Nanobody mutations at a tyrosine-bearing loop of a Methanothrix DUF4352 protein

A tyrosine sits between a glycine and a glutamate in a loop of the target, a DUF4352 domain-containing protein from Methanothrix. The binder facing it is a 124-residue nanobody. All structures and outcomes described here are computational predictions, and none comes from an assay.

Target sequence: MCTGDGISKKKIGYSEPAPGKIYLLIPVTVENQGYEEFPLSPYQFKLTVDKVKYDSAALSYTMSQAGLVPLESVELQDGGKISGYISFEVPASTTDYELSYDTWAWEDYDVKLRKC

Starting nanobody sequence: QVQLVESGGGLVQAGDSLRVSCAGSGFTFSRAIMGWFRQAPGKEREFVASILSPSVTGYADSVRGRFTISRDNAESMMYLQMNSLKPEDTAVYYCAAATILILNVRTAENWDYWGQGTQVTVSS

Predicted structure:
């Protein structure tokens, strides 16, 4: 599981962030090599900015309507590969951030992602 | 300082069962992906099994249905239950850990920490 550089947006379609915020779209690539099945959910991604942890903005439909490819929720079989964007609503001043994947399904903690 | 210490290896007969264990220290065990690799003499280290959570596991084709990976986060222990052992399972078994999420668990280079191994010998 790896990430690319985020893309800042002032709006996506008709959706606008709160005042002082932007949308940050982070491309993620997931390839399962060796798990029997991996339950991939875009809602398990978290973004840390200045020690504040943000949930996904849940804009998958909005991104699709605007011609962007959202990361889908799938059961990823061994050898399966998928890519897409995850959206976050963060302070407009954001320059540094860390993406992580929450494995709460059994441990209630995040596991950090590597860059592609 | 991270340490992984395997135990429970030994000499067994074909068809027997054996459980090997791995004790982890020096990291938050519950936040690590754990796995088993093995290396037979003159061969490359190969993937055996991985565990992210009780429901997110993986096995090499050669061991699927015979081996079961598990973990006890409260005791910082990982286990490999090996049933229906074959002479081809003879190897040094290595515990591995990754403190970041990896989804290519078959590639040894993706794992951050390694134990020193425990010998399993299966005679016919």
């Amino acid at each position: 599981m790896c990430t690319g550089d985020g893309i800042s947006k002032k709006k996506i379609g008709y959706s606008e962030p709160a005042p002082g915020k932007i949308y940050l779209l982070i491309p993620v690539t997931v390839e399962n090599q060796g798990y029997e099945e991996f339950p991939l959910s875009p809602y398990q991604f978290k973004l840390t900015v200045d020690k504040v942890k943000y949930d996904s903005a849940a804009l998958s439909y909005t991104m699709s309507q605007a011609g962007l490819v959202p990361l889908e929720s799938v059961e990823l079989q061994d050898g399966g590969k998928i890519s897409g964007y995850i959206s976050f609503e963060v302070p407009a001043s954001t320059t540094d951030y860390e993406l992580s994947y929450d494995t709460w399904a059994w441990e209630d903690y995040d596991v950090k992602l590597r860059k592609c | 300082q991270v340490q992984l210490v395997e135990s429970g290896g030994g000499l067994v007969q074909a068809g027997d069962s054996l459980r090997v264990s791995c004790a982890g220290s020096g990291f938050t065990f519950s936040r690590a992906i754990m796995g088993w690799f093995r290396q037979a003499p003159g061969k490359e280290r190969e993937f055996v099994a991985s565990i992210l959570s009780p429901s997110v596991t993986g096995y090499a084709d050669s061991v699927r249905g015979r081996f079961t990976i598990s973990r006890d986060n409260a005791e910082s222990m990982m286990y490999l239950q090996m049933n229906s052992l074959k002479p081809e399972d003879t190897a040094v078994y290595y515990c591995a850990a990754a403190t970041i999420l990896i989804l290519n668990v078959r590639t040894a280079e993706n794992w951050d920490y390694w134990g020193q191994g425990t010998q399993v010998t299966v005679s016919s």

Numbering is sequential along each chain and follows no antibody scheme. Mutations are always in the binder, and target residues are identified as such. In the starting model, the tyrosine, target Y35, lies against L52 and V56 of CDR2 and L103 and V105 of CDR3. Backbone hydrogen bonds join T57 to target E36, L101 to target K112, and both L103 and V105 to target Q33. Each step mutates the running best, initially the starting sequence, and is compared with it.

Step 1 makes I100D/L103I in CDR3, and as a result predicted affinity is lost. I100 only grazes the target, whereas D100 forms a salt bridge with target R114. I103 keeps the leucine's backbone bond and its packing on target M1, V30, E31, Y35 and F38, and adds N32. The contacts do not explain the loss, and the starting design is retained.

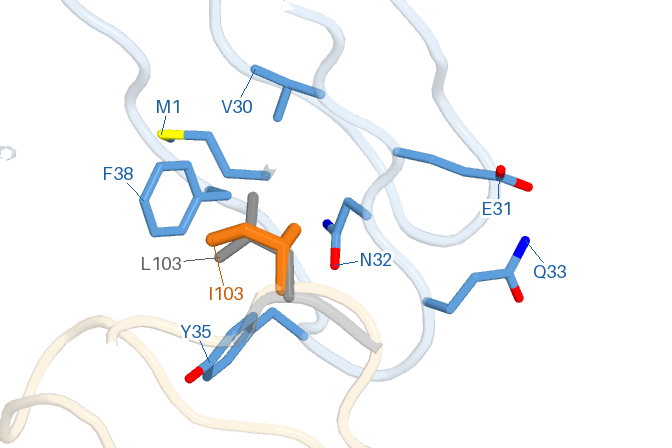
L103I near target M1, V30, Y35 and F38, with the old side chain gray, the new one orange and target residues blue. Here and below, any dashes link polar atoms that lie close in one sampled model; the text goes by what most predictions agree on, which may be fewer bonds.

Step 2, I102F/L103K, is a large predicted setback and is discarded. No reliable complex emerges. In the parent, I102 makes a backbone hydrogen bond to target Y35, and L103 lies among largely nonpolar side chains. Placing a charged lysine there is plausibly costly, although the bulkier F102 may also contribute.

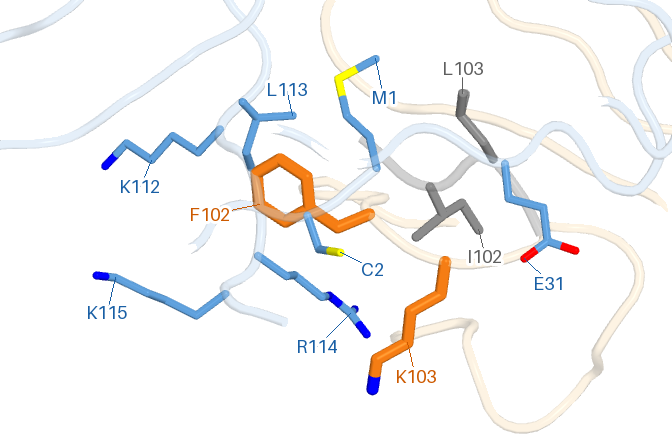
I102F/L103K laid onto the earlier pose, near target M1, E31, K112 and R114.

In step 3, Y59A/I102D appears to favor binding in the model and becomes the running best. In CDR2, position 59 gives up a backbone hydrogen bond to target E36, while D102 trades its bond to target Y35 for a salt bridge with target R114. S50 now packs and hydrogen-bonds with target Y35, and S30 meets target Y109, although V56 and L103 lose some packing. The gain may reflect this resettling, and neither mutation can be credited alone.

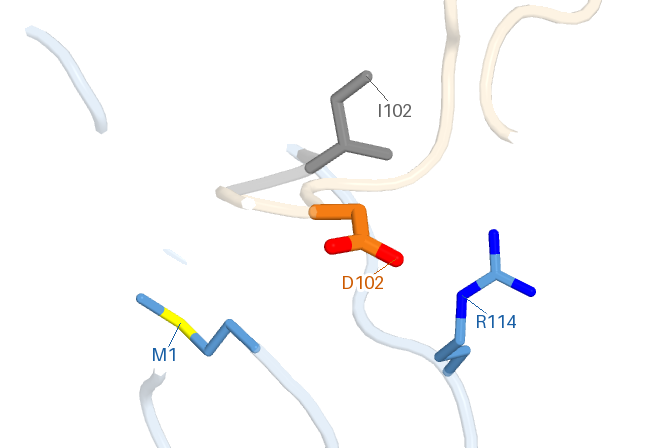
I102D beside target M1 and R114.

Step 4, S30T/L101D, sharply lowers predicted affinity relative to the running best and is dropped. The variant cannot be placed with confidence. S30, in CDR1, rests on target Y109, and threonine adds only a methyl group. L101 packs among target M1, Y101, T103, V111 and L113, so a carboxylate in this mostly hydrophobic pocket is the likelier cause.

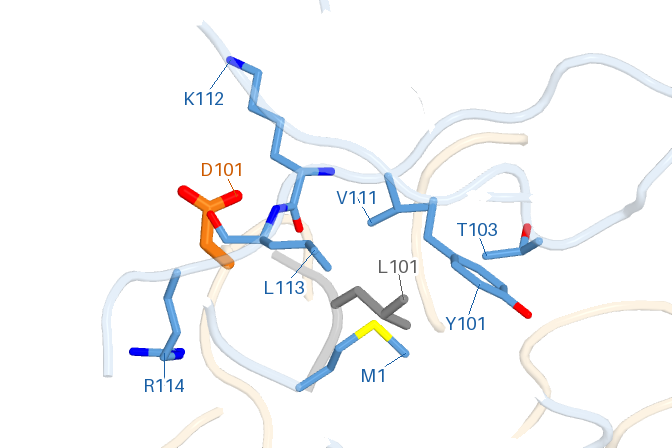
L101D laid onto the earlier pose, among target M1, Y101, V111 and L113.

Step 5 makes S30G/V105I, with a resulting loss of predicted affinity. Glycine, which has no side chain, leaves only a glancing contact with target Y109. I105 reproduces the valine's backbone bond to target Q33 and its packing on target G34 and Y35. Weaker CDR1 contact may be responsible, though V56 and L103 regain some packing. Neither mutation is kept.

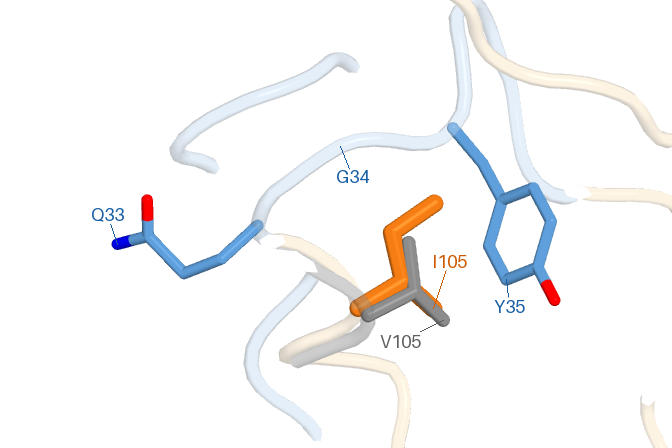
V105I beside target Q33, G34 and Y35.

Step 6, L52S/V56A, amounts to a major computed setback and is rejected. L52 covers target Y35, F38 and T103, and V56 covers target Y35 and P39. Both shorter replacements hardly reach the surface, and S50 also loses its hold on target Y35. A new contact between I33 and target Y109 does not appear to compensate. This aromatic patch probably needs nonpolar bulk from CDR2.

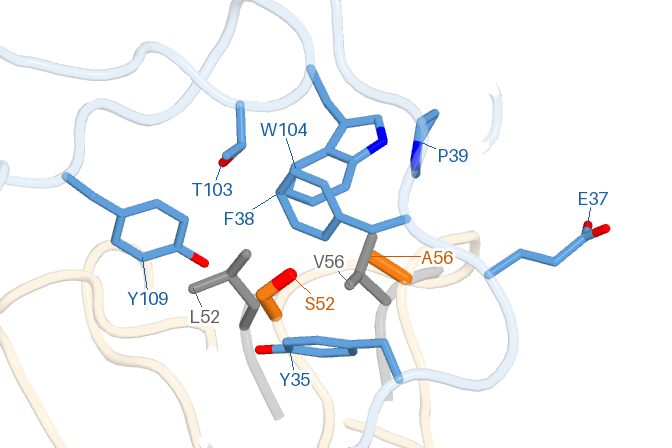
L52S/V56A facing target Y35, F38, P39 and T103.

In step 7, S53M/P54Y appears to disfavor binding in the prediction and is set aside. Both original CDR2 residues pack on target W104. M53 extends to target T103 and W106 as well, but Y54 finds no stable partner. Losing the proline's packing and backbone restraint may outweigh the methionine's added reach.

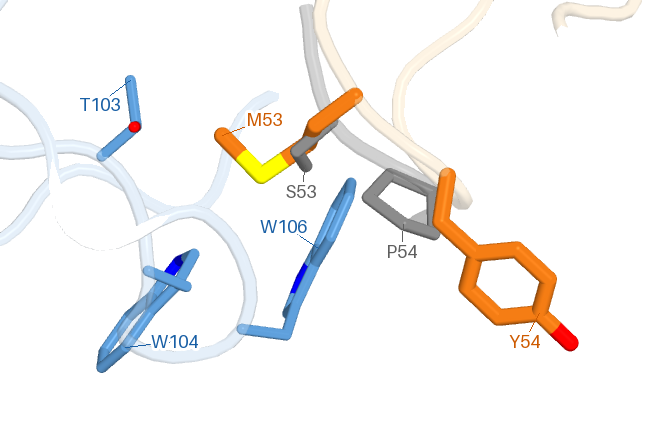
S53M/P54Y near target T103, W104 and W106.

Against the running best, the G58S/L103F pair of step 8 greatly lowers predicted affinity and is not retained. The model finds no convincing binding mode. G58 lies at the edge of target G34, Y35 and E36, while L103 fits against target N32, Y35 and F38. Both replacements add volume beside the same loop, so crowding at either position is possible.

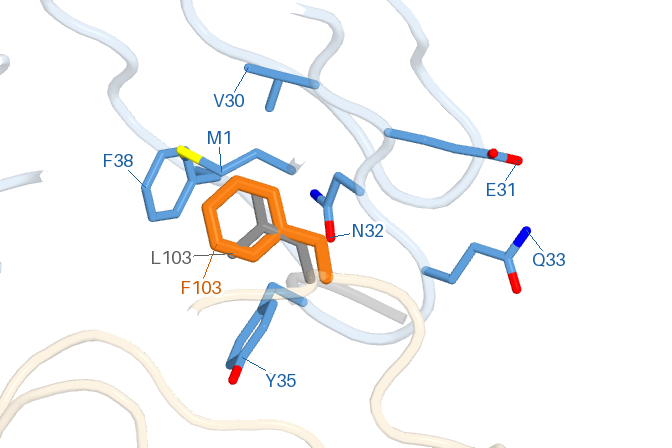
L103F among target V30, N32, Y35 and F38.

Step 9 makes L101V/R106D, and much predicted affinity is lost as a result. With no dependable pose, only the parent's contacts offer clues. Valine is shorter than leucine and may underfill the pocket around target Y101 and V111. R106 forms a salt bridge with target D78, which an aspartate would be expected to repel. The running best is unchanged.

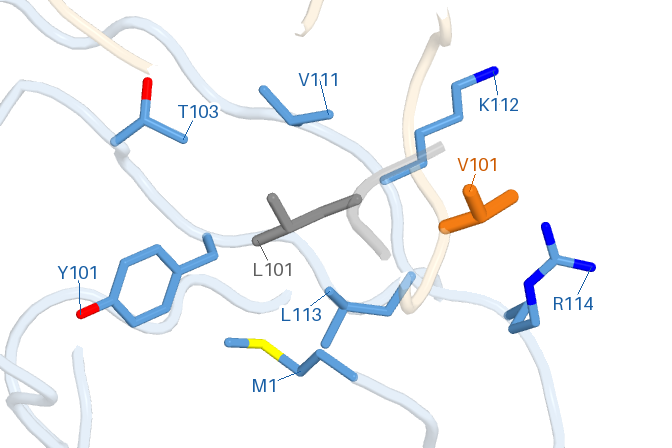
L101V laid onto the earlier pose, among target M1, Y101, V111 and L113.

Step 10, S53M/I100D/R106T, is a severe predicted setback and is discarded. Again the complex is too uncertain to read. In the parent, S53 touches target W104 and I100 packs on target L113 and R114. Threonine cannot replace the R106 salt bridge to target D78, a loss shared with step 9. However, S53M and I100D have each appeared in a weaker-ranked variant, so the cause remains open.

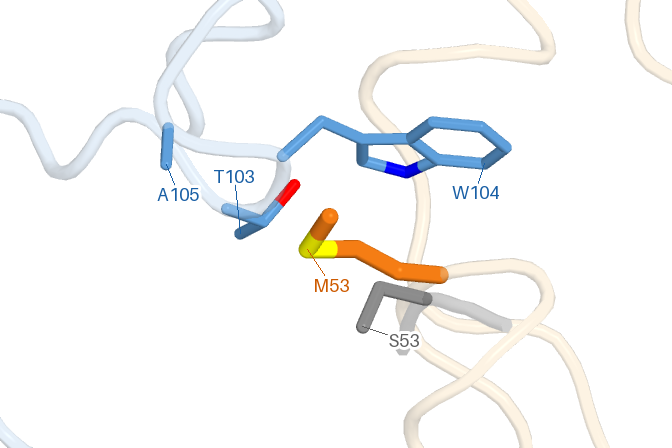
S53M laid onto the earlier pose, beside target T103, W104 and A105.

In step 11, S30T/T57I appears binding-neutral in the model, and the running best stands. T30 still packs on target Y109. I57 preserves the bond to target E36, which uses backbone atoms and so need not depend on the side chain. I100 and L101 lose contact with target L113 at no evident net cost. Tolerance of S30T here points further to L101D as the problem in step 4.

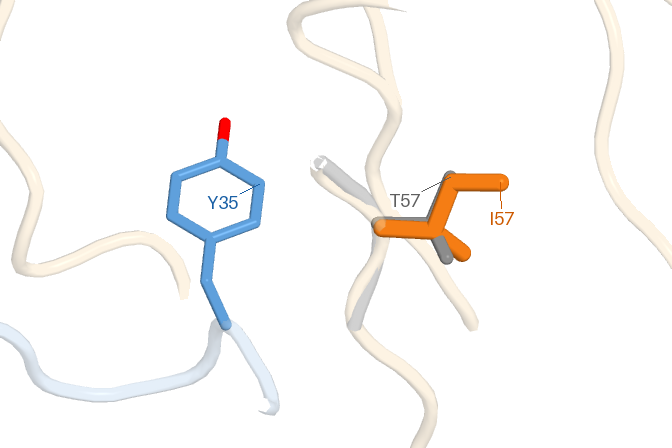
T57I beside target Y35.

Step 12, S30P/D102I, raises predicted affinity above the running best and is carried forward. P30 maintains packing on target Y109 and may stiffen CDR1. Restoring I102 removes the salt bridge to target R114 and leaves only a faint contact with target Y35, while L103 exchanges target N32 for M1. The contacts do not readily explain the gain, but they suggest that the salt bridge from step 3 is dispensable.

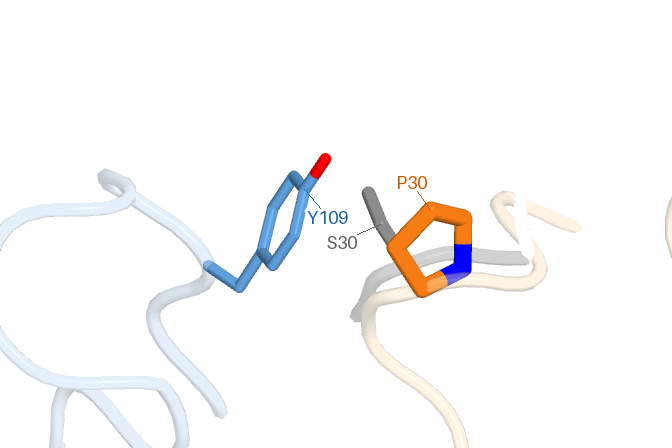
S30P beside target Y109.

Step 13 makes I100L/L101M/N110Y in CDR3, and predicted affinity is gained, giving a new running best. In its parent, L101 packs on target M1, Y101 and V111. M101 keeps these and the backbone bond to target K112, and also reaches target F38, T103 and L113. Position 100 shifts from target L113 and R114 to K112, and position 110 remains barely in contact. Better pocket filling by the long, flexible methionine is a plausible explanation, although no variant isolates it.

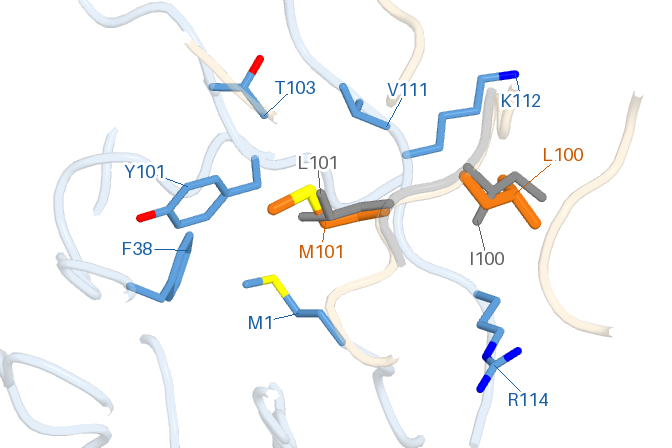
I100L/L101M among target M1, F38, Y101, V111 and K112.

Step 14, L52Q/G58I/I102H, represents a large computed setback and is dropped. No trustworthy pose is obtained. Glutamine brings a polar amide to where L52 packs on target Y35, F38 and T103, echoing step 6. Isoleucine may crowd the space beside G58, as serine might in step 8. I102 has little contact to lose, but the three effects cannot be separated.

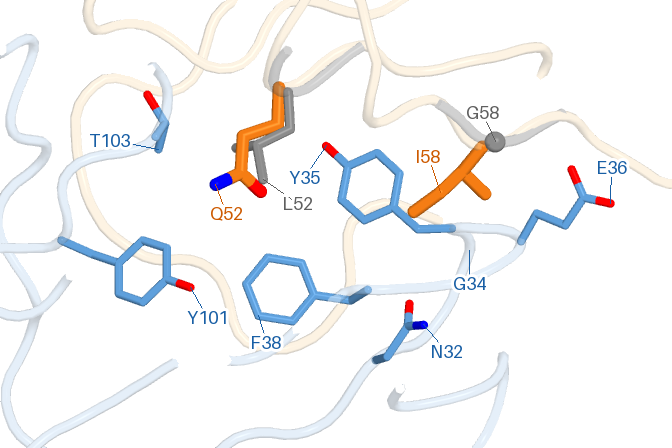
L52Q/G58I laid onto the earlier pose, near target Y35, E36, F38 and T103.

In step 15, S50Y/Y110K appears to disfavor binding strongly in the prediction and is rejected. Y50 packs on target Y35 but lacks the serine's hydrogen bond, and K110 brings a positive charge close to target R114. T57 loses its backbone bond to target E36, which instead pairs with framework R64, and M101 loses target Y101 and T103. Both bulk at position 50 and charge repulsion may disturb the fit.

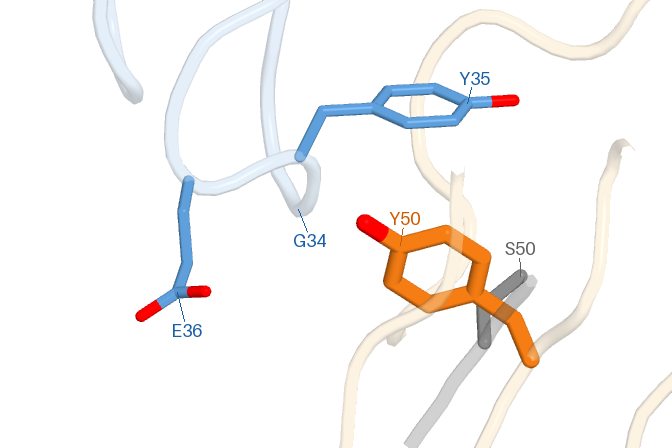
S50Y beside target G34, Y35 and E36.

With the running best as the baseline, the S50T/T99N pair of step 16 lowers predicted affinity and is not adopted. T50 retains a hydroxyl and packs on target Y35, yet the hydrogen bond disappears. Position 99 only skims target V111 and K112 with either residue. V56 and L103 gain packing, so the missing bond, as in step 15, is a reasonable but unproven explanation.

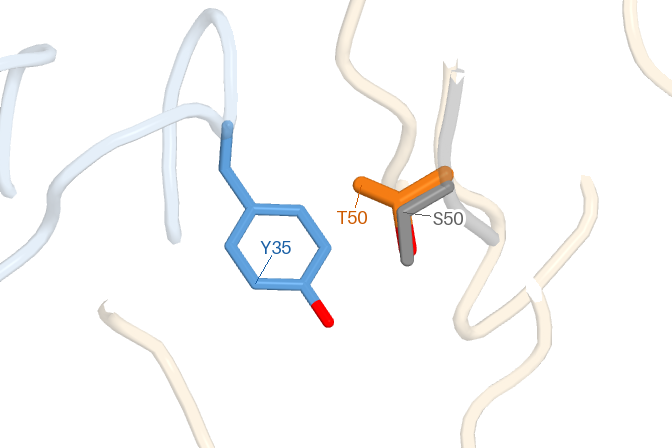
S50T beside target Y35.

The best design overall is that of step 13, which differs from the start by S30P/Y59A/I100L/L101M/N110Y. Its predicted binding is far better than that of the starting nanobody, and its interface is modelled with confidence.

Final nanobody sequence: QVQLVESGGGLVQAGDSLRVSCAGSGFTFPRAIMGWFRQAPGKEREFVASILSPSVTGAADSVRGRFTISRDNAESMMYLQMNSLKPEDTAVYYCAAATLMILNVRTAEYWDYWGQGTQVTVSS

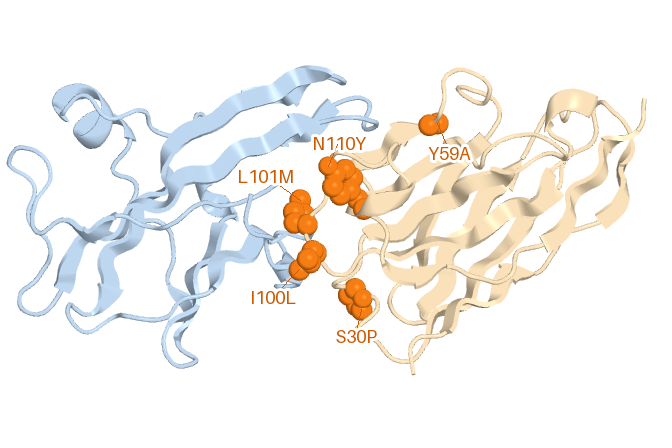
The final complex, with the target pale blue, the binder pale orange and side chains that differ from the start as orange spheres.

The predictions favor a binder that surrounds target Y35 and F38 with medium-sized aliphatic side chains, here L52, V56, L103 and V105, with a small serine at position 50 to hydrogen-bond to the tyrosine. Position 101 appears to need a long nonpolar residue, with methionine in the best design, for the pocket around target M1, Y101 and V111. Backbone bonds to target Q33, E36 and K112 hold the loops in place. At the edges, the models favor arginine at 106 opposite target D78, S53 and P54 against target W104, and a compact residue such as proline at 30 against target Y109.

The same predictions argue against charge at 101 or 103, polar residues at 52, shortening 52 and 56 together, and added bulk at 50, 58 or 103. They also disfavor removing R106 or placing a positive charge near target R114, while a salt bridge to that arginine brings no consistent benefit. Because every step combines mutations, each of these positional preferences remains an inference.